The target is S-protein homolog 13 (SPH13) from Arabidopsis thaliana.

Target sequence: GRLELKNEISGVASVRKAKLAVRCWSNEDDLGWNMLKPKQSRIWKFTTMNMWPFQKTEFRCQFRSGFGTTNEDVVTVFSVKDGFRKQCGVGGDECFWVAKRDGFYLRRIVKDGGGDSRKKYVDVLKSKWVWKW

Starting nanobody, numbered sequentially: QVQLQESGGGLVQAGGSLRLSCAASGFTFDEYIMGWYRQAPGKEREFVAAISTADQTLYADSVKGRFTISRDNAKNTVYLQMNSLKPEDTAVYYCATINFDMEDWEYKFDHWGQGTQVTVSS

Predicted complex (target, then binder):
């Protein structure tokens, strides 16, 4: 499987405002808070094991942007549960998340039967940035 | 250079209304949280209202339901509509920019205006 989290916050005068602080963890790893500059990605590659003992592969994150946080304090960004994987689009084993100026989006890669070799995607809003006063 | 200029203050009878404006220049207005604070004689400056970059609003309990903060990003202006004014609302009202420091995860005040006097007579 593959999880990508990209900072696409743009249209801001200050690079400081376009940064994204993320803390992501799985059941086994917690890397703490990391800062993503504009256009930077954090990528995790992993094997989803179907063998016993069954492992629930799940990645969870917290976000801090120059425009606020996500509505939920902790966002699940990957899970092996069927309902979740279908949201990531074709294959469901690769999830792509994009932070924009107005919020946090799931980028679904969808099939395109056209002759163009470029993949198509649809960005689906997960959470607007909110301030938690 | 950042400048904040408040206007719209004055003398008003209790129960009356005033609308304050704060014209901003020297920075990218739509990237900042804007706030109103007030200071009565002999008291510390207190929070009144704030409006975020996403138009979320926050009010002090003492003004909820009576005051409305709004912003016009095209005019680089923040407003405070004050209704049902009481003598205890008498103060100098200050417009402020509020910056969020992502490294400390804290709100920090950057700039303040000169203030505008609001006097509410009984």
């Amino acid at each position: 499987g593959r999880l990508e989290l990209k900072n696409e916050i743009s249209g801001v005068a200050s690079v400081r405002k376009a940064k994204l602080a993320v803390r992501c963890w799985s059941n086994e790893d917690d890397l703490g808070w990391n800062m993503l500059k504009p256009k930077q990605s954090r990528i995790w590659k992993f094997t989803t094991m179907n063998m016993w003992p069954f492992q629930k592969t799940e990645f969870r994150c917290q976000f801090r942007s120059g425009f606020g946080t996500t509505n939920e304090d902790v966002v699940t960004v990957f899970s092996v549960k069927d309902g979740f994987r279908k949201q990531c689009g074709v294959g469901g084993d690769e999830c792509f998340w994009v932070a924009k100026r107005d919020g946090f989006y799931l980028r679904r890669i969808v099939k395109d039967g056209g002759g163009d070799s470029r993949k198509k995607y649809v960005d689906v809003l997960k959470s607007k940035w909110v301030w938690k006063w | 250079q950042v400048q904040l200029q408040e206007s719209g203050g004055g003398l008003v009878q209790a129960g009356g209304s005033l609308r304050l404006s704060c014209a901003a220049s020297g920075f990218t207005f739509d990237e900042y949280i804007m706030g109103w604070y007030r200071q009565a004689p002999g008291k510390e400056r207190e929070f009144v209202a704030a409006i975020s970059t996403a138009d979320q609003t926050l009010y002090a309990d003492s003004v909820k339901g009576r005051f409305t903060i709004s912003r016009d990003n095209a005019k680089n202006t923040v407003y405070l509509q004050m209704n049902s004014l009481k003598p205890e609302d008498t103060a100098v009202y200050y417009c402020a920019t509020i910056n969020f420091d992502m490294e400390d995860w804290e709100y920090k005040f950057d700039h303040w205006g000169q203030g505008t006097q609001v006097t509410v007579s009984s």

Every structure here is modelled, and every verdict on binding is a prediction drawn from those models, not a measurement.

Problem: What does L58H, in the binder's CDR2, do to predicted affinity?

Solution: The mutation is predicted to be harmless. Histidine rests against target W133 much as leucine does. With no clear gain, the starting design remains the incumbent, the best so far and the parent of the next mutant.

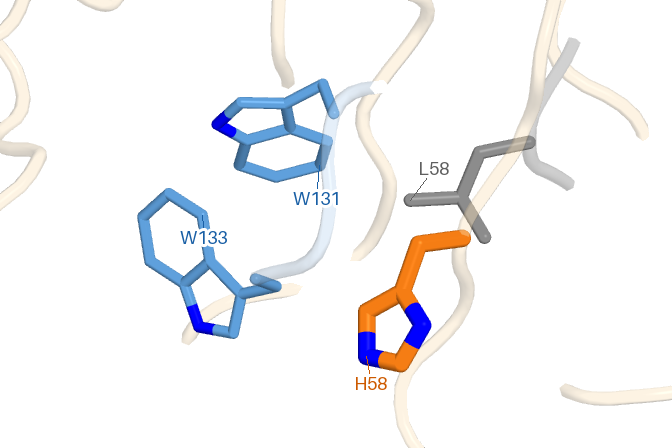
L58H beside target W131 and W133, with the old side chain gray, the new one orange and target residues blue. These views use one predicted model apiece and draw its polar contacts as dashes; a bond that most other predictions lack is treated as absent in the text.

Problem: How does L58Y fare at the same position?

Solution: Predicted affinity rises, and this mutant becomes the incumbent. The contacts do not explain why: leucine touches target W133, whereas tyrosine finds no steady partner in this model.

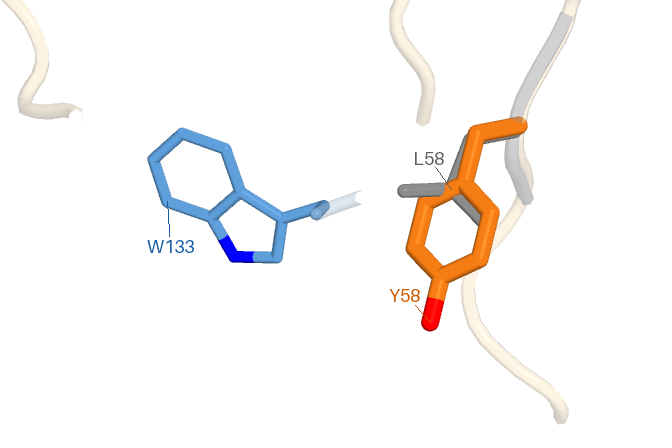
L58Y and target W133, with the old binder superimposed on the new pose.

Problem: What follows from I98V in CDR3?

Solution: The change is computed to be unfavorable, so I98 stays. Isoleucine reaches both target W131 and W133, but valine reaches only W131. The extra carbon probably helps span the two rings.

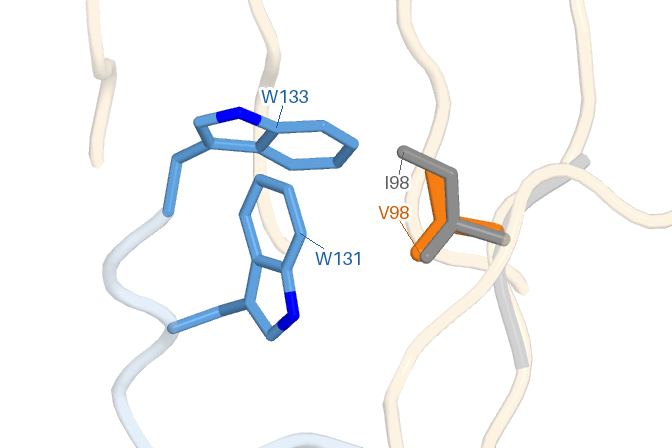
I98V with target W131 and W133.

Problem: How does Q56W in CDR2 compare with the incumbent?

Solution: Predicted affinity holds about level, and the mutation is not kept. Despite its much larger surface, tryptophan meets only target V130, as glutamine does.

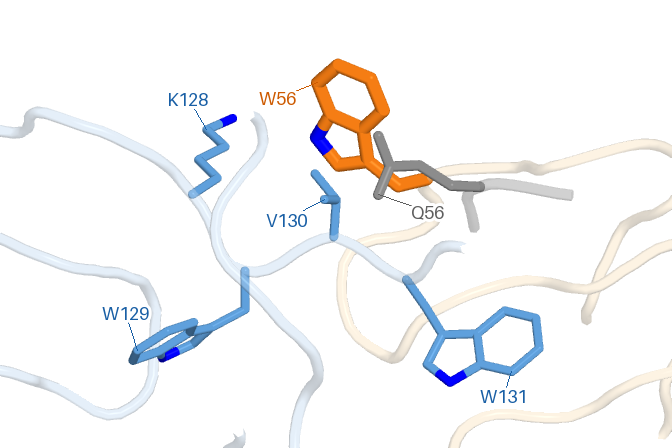
Q56W with target K128, W129, V130 and W131.

Problem: What happens when I33L in CDR1 accompanies F100Y in CDR3?

Solution: The pair is predicted to be neutral, leaving the incumbent in place. Leucine preserves isoleucine's contact with target W131. Tyrosine keeps phenylalanine's contacts with target A21 and R64 but gives up K19, S65 and G66. New hydrogen bonds from binder Q56, Y58 and N99 may offset that loss.

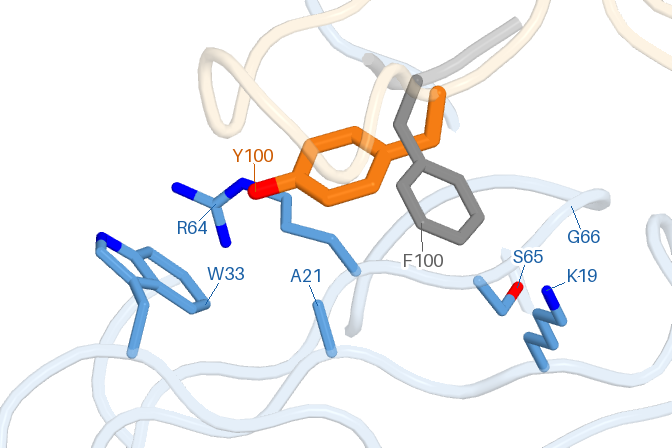
F100Y among target K19, A21, W33, R64, S65 and G66.

Problem: What is the effect of Q56F in CDR2 with N99D in CDR3?

Solution: Predicted affinity rises slightly, and both mutations enter the incumbent. Where asparagine simply lies against target R16, aspartate forms salt bridges with R16 and K17, a natural match for this basic helical patch. Phenylalanine retains glutamine's contact with target V130 and adds K128. Either mutation could account for the small gain.

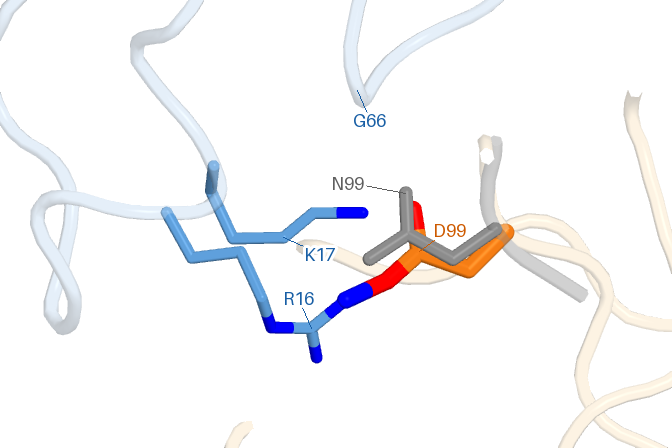
N99D with target R16, K17 and G66.

Problem: How does a CDR3 mutant carrying D99N and Y107V fare?

Solution: It is computed to be strongly unfavorable and is dropped. In the incumbent, D99 pairs with target R16 and K17, while Y107 contacts target R64, G68, T69 and W131 and hydrogen-bonds to the backbone of S65 and G68. The mutant cannot be placed reliably on the target. Earlier designs tolerate N99, which casts suspicion on the shorter valine, though Y107V is not tested alone.

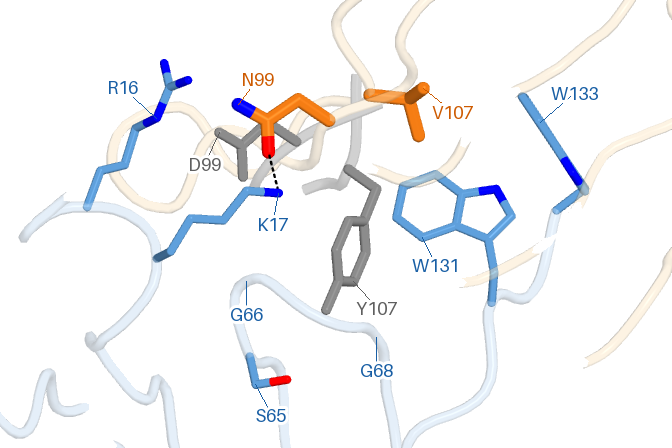
D99N and Y107V with target R16, K17, S65, G68 and W131.

Problem: What about Y58V in CDR2 together with D99N?

Solution: Predicted affinity falls sharply, and the incumbent stands. By this stage, the incumbent's Y58 lies along target W131, K132 and W133. Removing that ring and the charge of binder D99 plausibly loosens two separate patches, but the mutant's modelled position is too uncertain to confirm it.

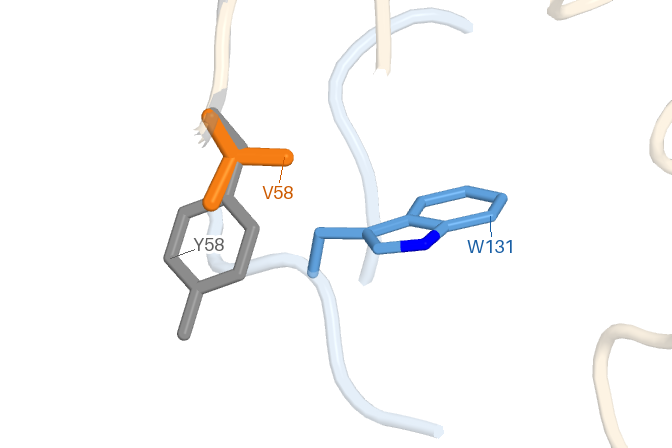
Y58V and target W131, with the old binder overlaid on the new pose.

Problem: What comes of M102D and Y107D, both in CDR3?

Solution: Together they are predicted to be very harmful, and neither is kept. Binder M102 ordinarily touches target K19 and M35, while Y107 supplies packing and hydrogen bonds. No trustworthy binding arrangement emerges for the mutant, perhaps because short, charged aspartates fill these sites poorly and are costly to bury.

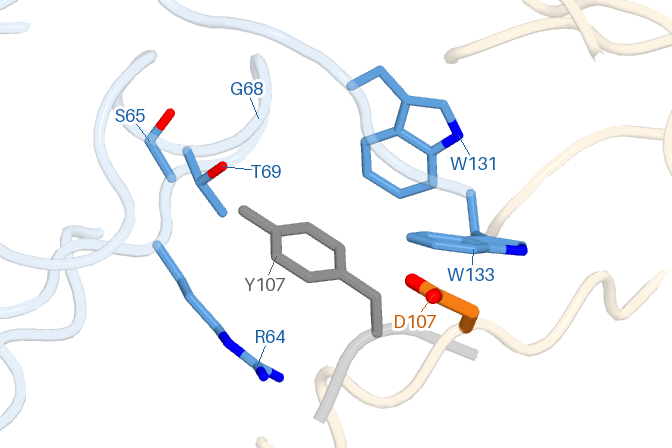
Y107D with target R64, S65, G68, T69, W131 and W133.

Problem: How does the incumbent respond to D99N with W105A in CDR3?

Solution: Predicted affinity falls steeply, so the mutant is set aside. Binder W105 covers target A21, W33 and N34, a surface that alanine's methyl group is unlikely to fill. The charge facing target R16 and K17 also disappears, and the resulting complex is too uncertain to apportion blame.

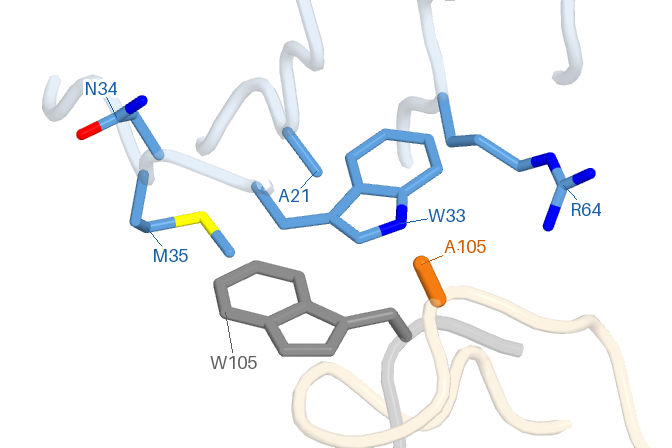
W105A with target A21, W33, N34, M35 and R64.

Problem: What do A54N in CDR2 and M102F in CDR3 do together?

Solution: They are predicted to be very helpful, and both join the incumbent. Alanine only grazes target W129, whereas asparagine hydrogen-bonds to its backbone. Phenylalanine keeps methionine's contacts with target K19 and M35 and extends to L20 and A21. The added bond and fuller hydrophobic packing may both contribute.

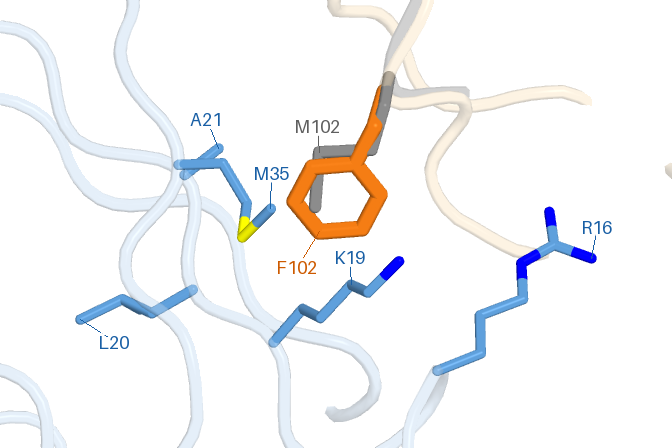
M102F with target R16, K19, L20, A21 and M35.

Problem: Where do F100D and F102L in CDR3 leave the design?

Solution: The combination is computed to be highly unfavorable and is not carried forward. The incumbent's F100 sits against target A21 and R64, and its F102 against target K19, L20, A21 and M35. Losing both rings probably strips away much of this packing, although the mutant yields no dependable structure to inspect.

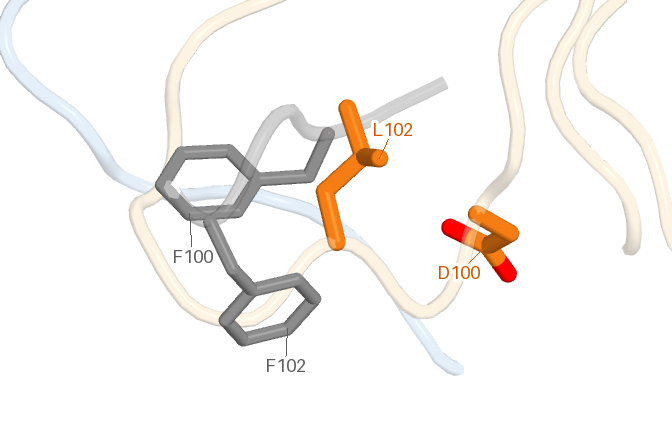
F100D and F102L, with the old binder superimposed on the new pose.

Problem: What does W105Y in CDR3 change?

Solution: It is predicted to be harmless, without displacing the incumbent. Tyrosine keeps tryptophan's contacts with target A21, W33 and N34, and trades packing against M35 for a hydrogen bond to its backbone. A smaller aromatic ring seems sufficient here.

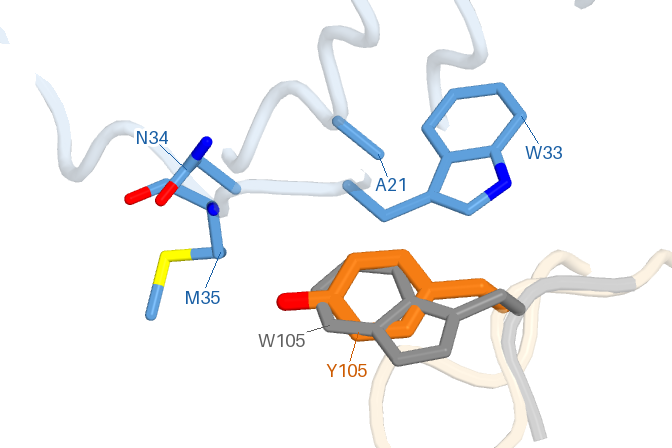
W105Y with target A21, W33, N34 and M35.

Problem: How does I33Q in CDR1 fare alongside W105L in CDR3?

Solution: Predicted affinity falls a long way, and the incumbent is retained. Glutamine holds isoleucine's contact with target W131 but loses F67. Leucine reaches only target W33, giving up tryptophan's contacts with A21, N34 and M35. Thinner packing at either site could be responsible.

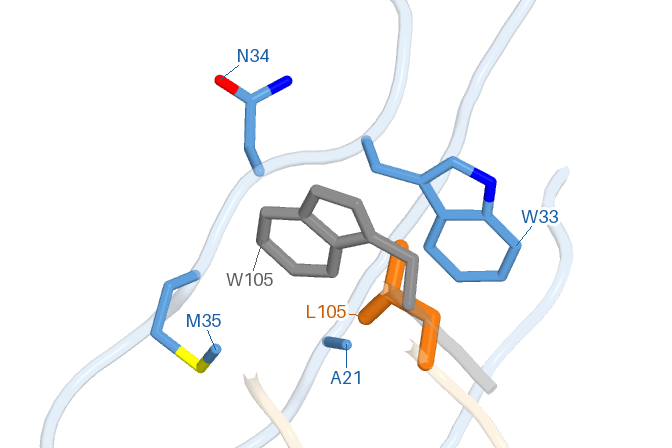
W105L with target A21, W33, N34 and M35.

The best design overall carries A54N, Q56F, L58Y, N99D and M102F, and its confidently modelled interface is computed to be far more favorable than the starting one.

Final sequence: QVQLQESGGGLVQAGGSLRLSCAASGFTFDEYIMGWYRQAPGKEREFVAAISTNDFTYYADSVKGRFTISRDNAKNTVYLQMNSLKPEDTAVYYCATIDFDFEDWEYKFDHWGQGTQVTVSS

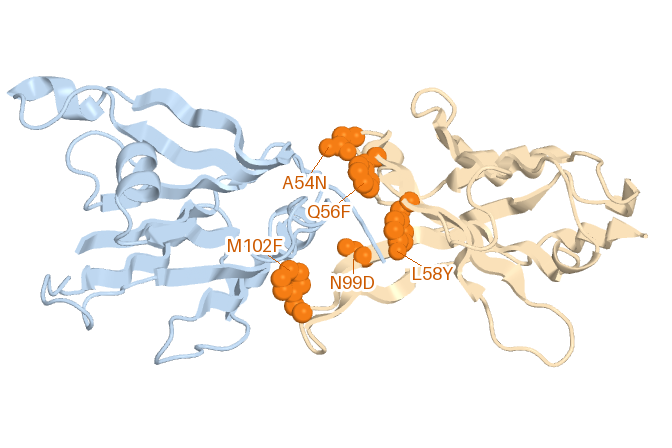
The final complex, with the target pale blue, the binder pale orange and side chains that differ from the start as orange spheres.

Against SPH13, the predictions favor an aromatic-rich CDR3. Binder F100, F102 and tryptophan or tyrosine at 105 cover the surface around target A21, while binder Y107 packs and hydrogen-bonds along target R64 to T69. An aspartate at binder position 99 complements target R16 and K17.

The target's stretch from W129 to W133 is best met by isoleucine at binder 98, isoleucine or leucine at 33, tyrosine at 58 and a hydrogen-bonding asparagine at 54. Binder position 56 appears more permissive.

The predictions argue against shortening binder I98 and against replacing the interface aromatics with small, aliphatic or acidic side chains. Because many of these preferences come from paired mutations, each residue's share remains an inference.